The target is a bacterial thioesterase.

Target sequence: MDAFGHINNTVYFRYFENIRMAYFEKTSVNEHKNATQIGPILASTQCQFRAPLTYPDHIHIGTRIKELENIEQGEKRFTMEYAVFSEQQDCIAAKGEGLIVYYNYNEGKSCAIPESILAAFKNL

Starting nanobody (each chain is numbered sequentially): QVQLQESGGGLVQAGGSLRLSCAASGNISGIFFMGWYRQAPGKEREFVAGILLGSEYYADSVKGRFTISRDNAKNTVYLQMNSLKPEDTAVYYCAAVLSSKEAAYWGQGTQVTVSS

In silico complex, binder last:
Amino acid sequence: MDAFGHINNTVYFRYFENIRMAYFEKTSVNEHKNATQIGPILASTQCQFRAPLTYPDHIHIGTRIKELENIEQGEKRFTMEYAVFSEQQDCIAAKGEGLIVYYNYNEGKSCAIPESILAAFKNL
Amino acid sequence: QVQLQESGGGLVQAGGSLRLSCAASGNISGIFFMGWYRQAPGKEREFVAGILLGSEYYADSVKGRFTISRDNAKNTVYLQMNSLKPEDTAVYYCAAVLSSKEAAYWGQGTQVTVSS
Repeated sequence: MDAFGHINNTVYFRYFENIRMAYFEKTSVNEHKNATQIGPILASTQCQFRAPLTYPDHIHIGTRIKELENIEQGEKRFTMEYAVFSEQQDCIAAKGEGLIVYYNYNEGKSCAIPESILAAFKNL
Repeated sequence: QVQLQESGGGLVQAGGSLRLSCAASGNISGIFFMGWYRQAPGKEREFVAGILLGSEYYADSVKGRFTISRDNAKNTVYLQMNSLKPEDTAVYYCAAVLSSKEAAYWGQGTQVTVSS
């Protein structure tokens, strides 16, 4: 809680990171990166704070890849959407985005999303 | 602007199963959240399960017994309710929240009655 009895605004970015990591685990992104040194980098992120969160509440954090059906083989980038839902208020309390760029750590440059990873995203 | 139509409620014996459906129509492109709430006689409406963007959530009282799912082609969410108990007896309401709207849309509700 900050000095006004609300959660600190930076906490939302921790929520987004946590759900993003879970998404990447579920789609084998982390395993693939460990094997190949090809993996995602967060290039930018933002959050729009729509309603304050206060105790007590049950909150839910959701994510998806924006316009996933439009992402083709060869693409290097995708945007993840995030939302924070407040049960207490029955509303979207915050929403955000994160731009993800795929990166080859051995070559030191951006690269295409691996075909197996893009398939895993579309099958989820 | 969004209409929600629930179906699939009814009477079932304890231990049984039911599948609820909620079809959304109207201006549905901005829906971030769809989910189920329930209200038993003399109690407050409570969250049951929901899908927020691509992520599923469940109330503690239904985890492991209820499964929420979505058919995007039909703009429909489902609640598969297994191992039903008498305390699951309630009117079940579908809810949707748009990214641009502060208040939820609600369906009319469907009665679920679990006899012992």

Every structure and binding effect here is a computer prediction, not a measurement.

Is G54Q+Y57H+S99N+E102V predicted to weaken the interaction with the target?

Result: No, it is essentially unaffected. In the binder's CDR2, Gln54 keeps glycine's backbone hydrogen bond to target Thr63 and reaches Arg64, while His57 trades tyrosine's packing against Ile61 for a hydrogen bond to His60. In CDR3, Asn99 adds bonding to target Lys95 and Val102 settles against Cys91. The extra contacts bring no net gain, so the starting design remains the parent sequence.

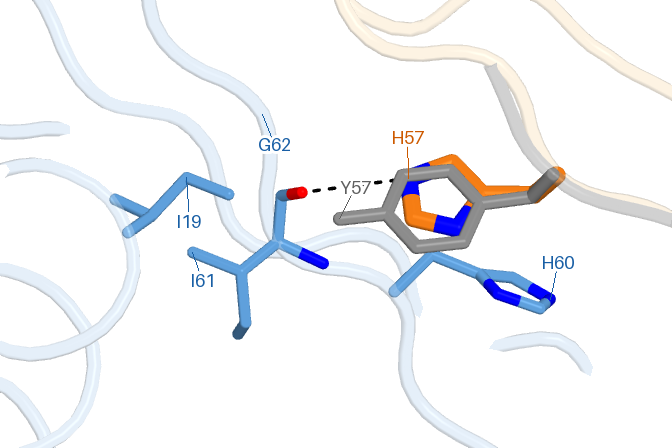
Y57H near target His60 and Ile61, with the old side chain gray, the new one orange and target residues blue. Each close-up shows one of several predicted models, with close polar atoms joined by dashes; the text goes by what most predictions agree on, which may be fewer bonds.

Assume L53E+A104H is introduced. Is binding predicted to drop?

Result: Yes, sharply, and the pair is discarded. The variant has no reliable pose to inspect. In the parent, binder Leu53 lies across target Gly62 to Arg64 and Glu81 to Ala83, whereas Ala104 only grazes Asp90. Burying a negative charge beside target Glu81 is a plausible cause.

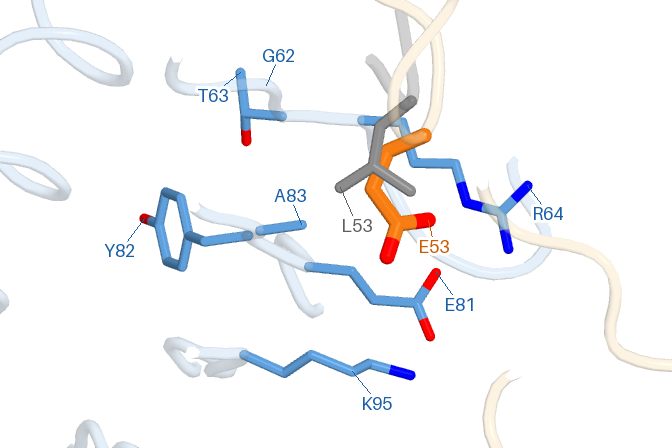
L53E with target Thr63, Arg64, Glu81 and Ala83.

Would L52Y+Y57H be a predicted gain or loss for binding?

Result: A large loss, again without a dependable pose. Binder Leu52 normally nestles among target His60, Ile61, Gly62, Ala83 and Phe85, where a tyrosine ring may not fit. His57 was tolerated in the first trial, which points suspicion at position 52. The parent stands.

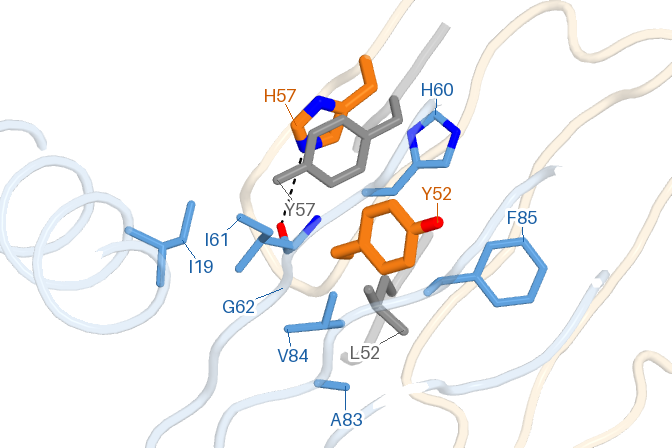
L52Y+Y57H with target His60, Ile61, Ala83 and Phe85.

How does F32Q+F33M change predicted binding?

Result: It leaves binding about as it is, and neither CDR1 swap is kept. Gln32 holds on to target Ile92 but gives up phenylalanine's contacts with Ala83 and Lys95. Met33, still hydrophobic, takes over the contact with target Phe85, and binder Ser55 now meets Gly62. Neither ring appears essential.

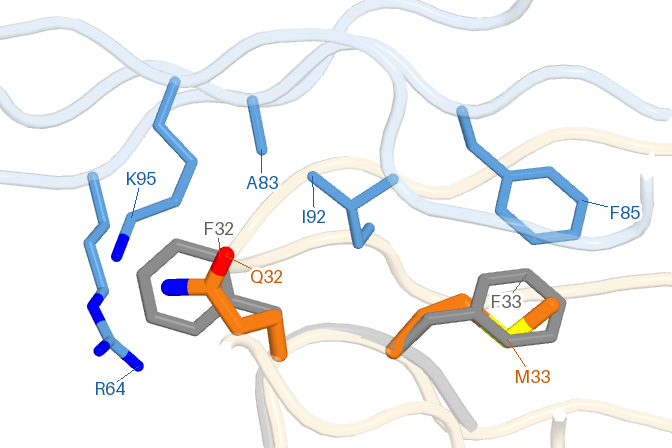
F32Q+F33M with target Ala83, Phe85, Ile92 and Lys95.

Is the nanobody expected to bind better with L52R+E102K?

Result: No, much worse, so both swaps are dropped. The model cannot place this variant with confidence. Binder Glu102 only skims target Asp90 and Cys91, so the likelier problem is a long, charged arginine in Leu52's largely nonpolar niche.

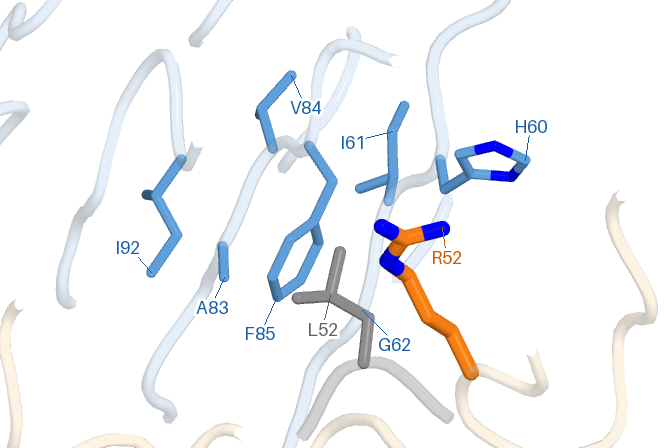
L52R with target Ile61, Gly62, Ala83 and Phe85.

Does F33Y+G54A+S55R+S100V weaken the modelled interaction?

Result: Yes, greatly, and the parent stays. Binder Tyr33 still meets target Phe85, Ala54 adds contact with Arg64, and position 100 stays marginal. Arg55, however, abandons serine's hydrogen bond to the target's Thr63 backbone, reaching Ile19 and the Ile61 backbone instead. Binder Tyr57 loses its own bond to Ile61, and framework residues Tyr37 and Phe47 let go of target Asp90 and Glu87. The bulky arginine may be shifting the whole binder.

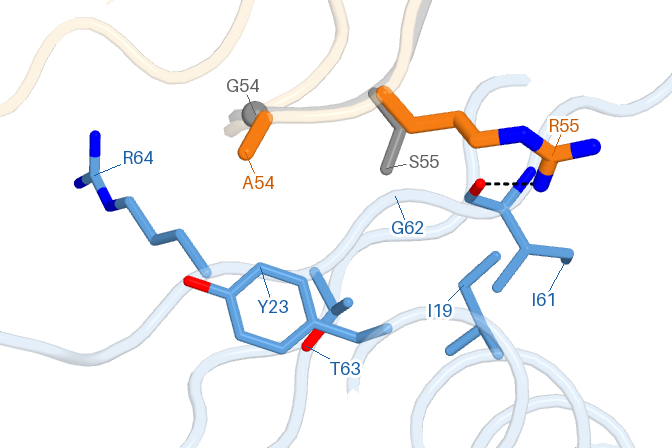
S55R and G54A with target Ile19, Ile61, Thr63 and Arg64.

Suppose S55N+L98K goes in. Is binding predicted to drop?

Result: No, it is predicted to rise, and this becomes the parent sequence. Binder Asn55 preserves the hydrogen bond to the target's Thr63 backbone while also resting against Ile19 and Gly62. Lys98, like the leucine before it, only brushes target Ile92, though binder Lys101 now leans on Arg50. The contacts suggest asparagine matters more, but neither swap is tested alone.

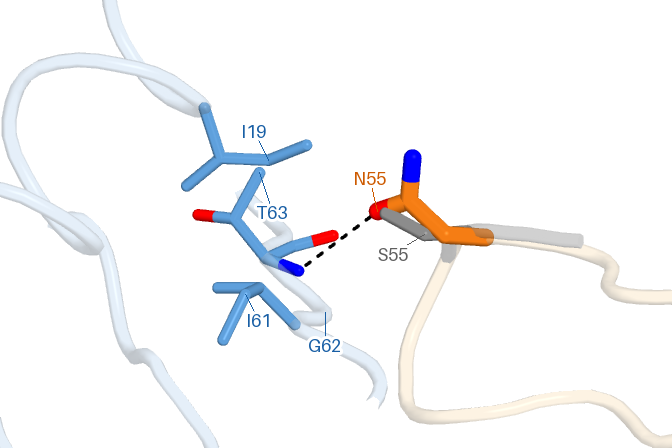
S55N with target Ile19, Gly62 and Thr63.

Is L52E+Y57A+V97T+S100G a gain or a loss for predicted binding?

Result: A heavy loss, with no trustworthy pose, and nothing is kept. The binder's Leu52 becomes charged, Tyr57 loses the ring that covers target His60 and Ile61, and Val97 turns polar beside Phe85, Cys91 and Ile92. Ser100 has no stable contact to lose. Removing so much hydrophobic surface probably explains the result.

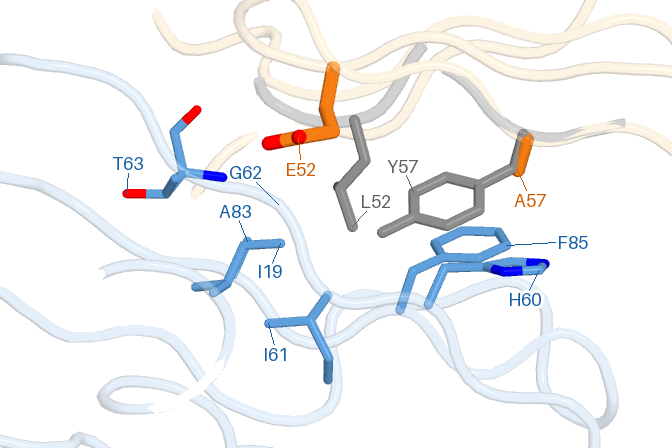
L52E and Y57A, overlaid on the parent's pose, with target His60, Ile61 and Phe85.

What does N55L+S100Q do to predicted binding?

Result: It erodes binding badly, so the parent is retained. Binder Leu55 still touches target Ile19, but loses Gly62, and its side chain cannot hydrogen bond to Thr63. Gln100 hardly reaches target Arg50, and binder Lys101 slips off that residue. As with Arg55, losing the Thr63 bond accompanies a large drop.

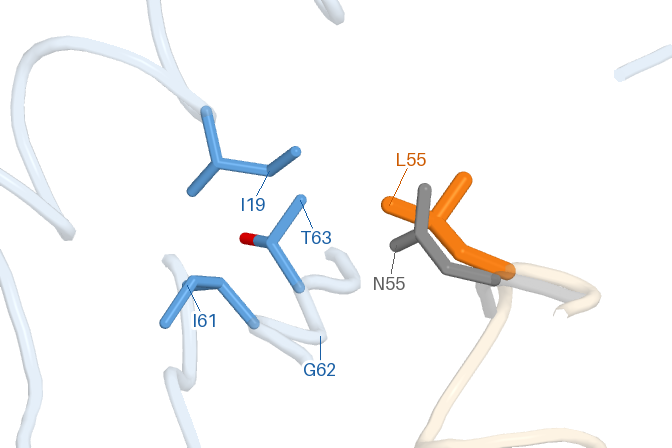
N55L with target Ile19, Gly62 and Thr63.

Does the model bind the target better with L52W+N55V?

Result: No, far worse, and the pair is set aside. No convincing pose emerges, but either swap could be responsible: tryptophan may overfill the space that binder Leu52 occupies, and valine lacks the polar group with which Asn55 bonds to target Thr63.

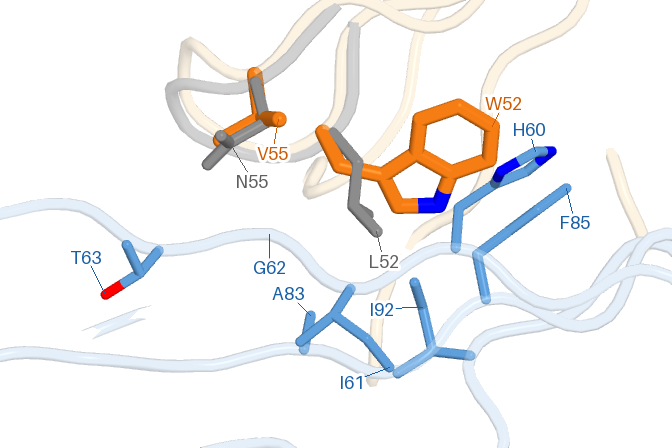
L52W+N55V, overlaid on the parent's pose, with target Gly62, Thr63, Ala83 and Phe85.

Is L52V+L53Q expected to weaken the interaction?

Result: Yes, substantially, and the parent is unchanged. The shorter binder Val52 keeps target Gly62, Ala83 and Phe85 but no longer reaches His60 or Ile61. Polar Gln53 loses Glu81 and Tyr82. In the binder's CDR3, Val97 parts from target Ile92 and Lys101 from Arg50. Leucine's shape seems to matter as well as its greasiness.

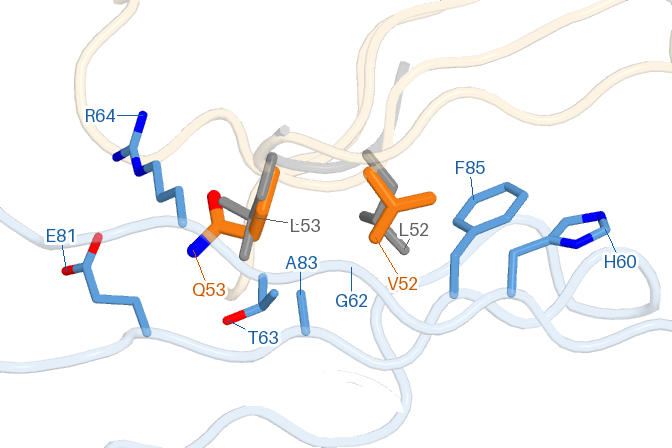
L52V+L53Q with target His60, Gly62, Glu81 and Phe85.

With G54I+Y57F in place, is binding predicted to drop?

Result: No, it is predicted to rise, making this the new parent sequence. Binder Ile54 retains the backbone bond to target Thr63 and extends to Tyr23 and Leu124, hydrophobic partners that Gly54, Ala54 and Gln54 did not engage. Phe57 covers target His60 and Ile61 without tyrosine's hydrogen bond. Binder Ser100 gains a backbone bond to Arg50, while Phe32 loses Ile92 and Lys95. The new packing at 54 is the likeliest source of the gain.

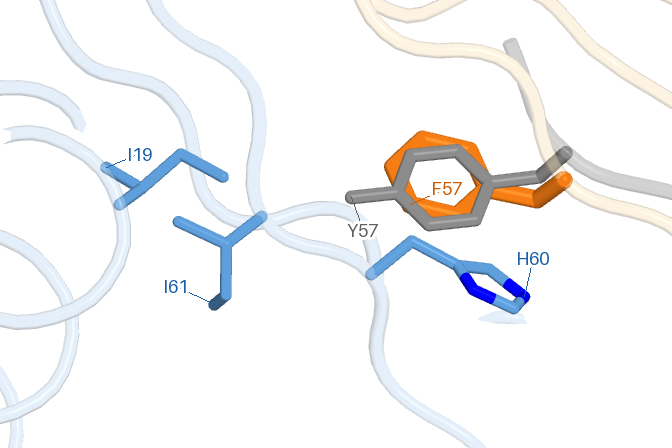
Y57F with target Ile19, His60 and Ile61.

Would F32W+V97L+S99N+E102L count as a predicted gain or loss?

Result: A gain, and all four swaps join the parent sequence. Binder Trp32 spans target Glu81, Ala83 and Lys95, where phenylalanine had only Ala83 left. Leu97 keeps valine's partners, Phe85, Cys91 and Ile92. Asn99 adds a backbone bond to target Lys95, and Leu102 lies against Arg50 and Cys91, where glutamate had no lasting contact. Smaller shifts follow, including binder Lys101 replacing Ser100 in bonding to Arg50. Larger hydrophobic side chains may fill the interface better, but no swap can be singled out.

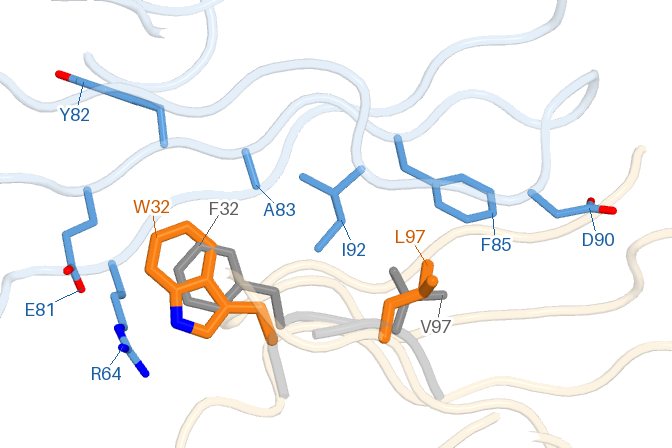
F32W and V97L with target Glu81, Ala83, Phe85 and Ile92.

How does F33T+L53Y alter computed binding?

Result: It erodes binding severely, and neither swap carries forward. Small binder Thr33 loses target Phe85 and just grazes Ile92. Tyr53 keeps leucine's partners and adds Ala83, but binder Leu52 pulls away from Ile61 and Phe85, and Trp32 trades Glu81 for Ile92. Uncovering Phe85, crowding at 53, or both could be to blame.

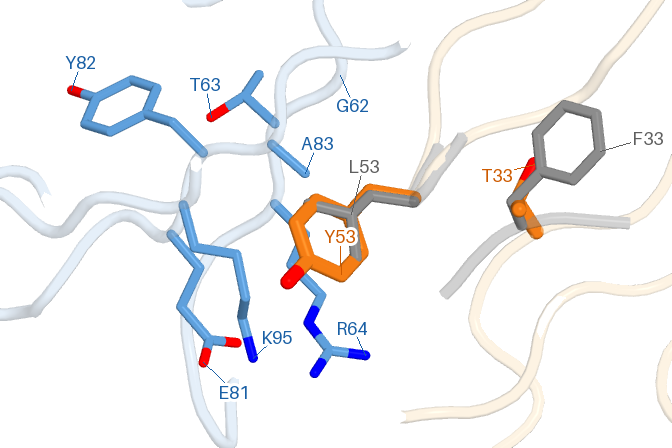
F33T+L53Y with target Arg64, Glu81, Tyr82 and Ala83.

Is the nanobody predicted to bind better with F57I+K98I?

Result: No, about the same, so the parent stays. Binder Phe57 now sits against target His60 and Phe85, and isoleucine meets both, suggesting that a ring is optional. Position 98 stays peripheral, skirting target Arg50 either way.

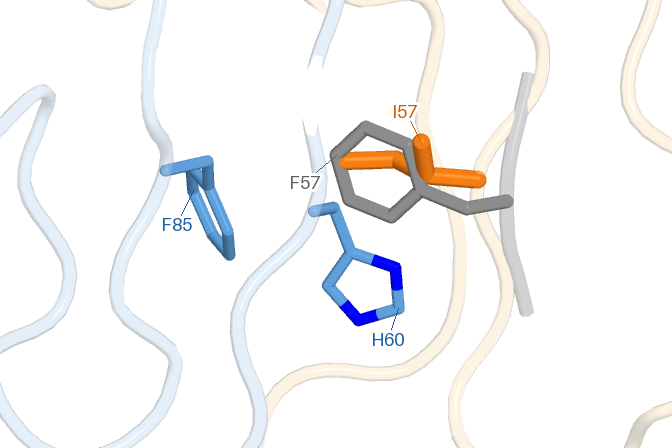
F57I with target His60 and Phe85.

Does L102R+A104L weaken the predicted interaction?

Result: No, it is essentially unaffected, and the swaps are not adopted. Binder Arg102 gives up leucine's close packing against target Arg50 and Cys91, while Leu104 moves into firmer contact with Asp90. Binder Asn99 loses its bond to Lys95, Phe47 leaves Phe85, and Trp32 gains Ile92. These changes may roughly cancel.

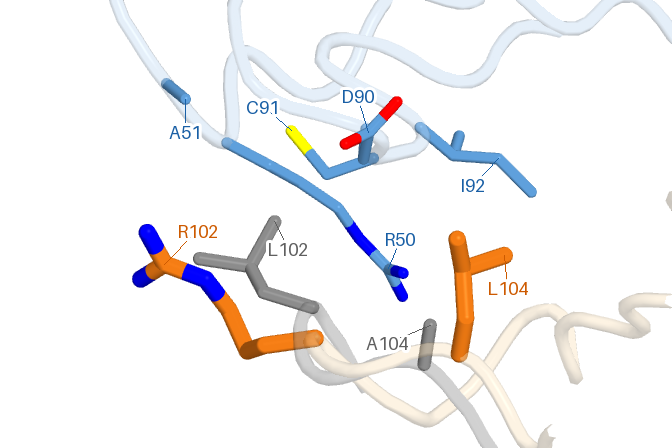
L102R+A104L with target Arg50, Asp90 and Cys91.

The best design carries F32W+G54I+S55N+Y57F+V97L+L98K+S99N+E102L. It has a confidently modelled interface and is predicted to bind far better than the starting nanobody.

Final sequence: QVQLQESGGGLVQAGGSLRLSCAASGNISGIWFMGWYRQAPGKEREFVAGILLINEFYADSVKGRFTISRDNAKNTVYLQMNSLKPEDTAVYYCAALKNSKLAAYWGQGTQVTVSS

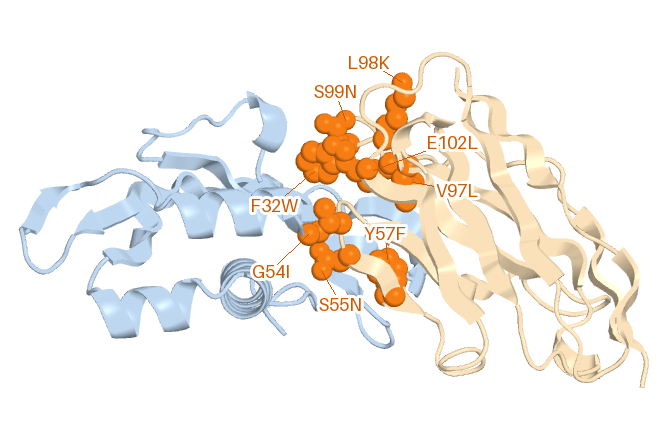
The final complex, with the target pale blue, the binder pale orange and side chains that differ from the start as orange spheres.

What does this target want? The predictions favor a closely fitted CDR2 over the target strands containing Gly62 and Ala83. They favor leucine at binder positions 52 and 53: every variant altering either fares far worse, though always alongside other swaps. Position 54 suits a hydrophobic side chain that reaches target Tyr23 and Leu124, and 55 a small polar one, such as asparagine, that bonds to the Thr63 backbone.

Around that core, the models favor hydrophobic cover for target Phe85 from binder positions 33, 57 and 97, with tryptophan at 32 and leucine at 102 as part of an improved combination. The CDR3 backbone bonds to target Arg50 and Lys95, while framework Tyr37 and Arg45 hold Asp90 by a hydrogen bond and a salt bridge. Binder positions 98, 102 and 104 appear more forgiving. The predictions argue against charge, polarity or a change of size at 52 and 53, against losing the Thr63 bond at 55, and against leaving target Phe85 exposed.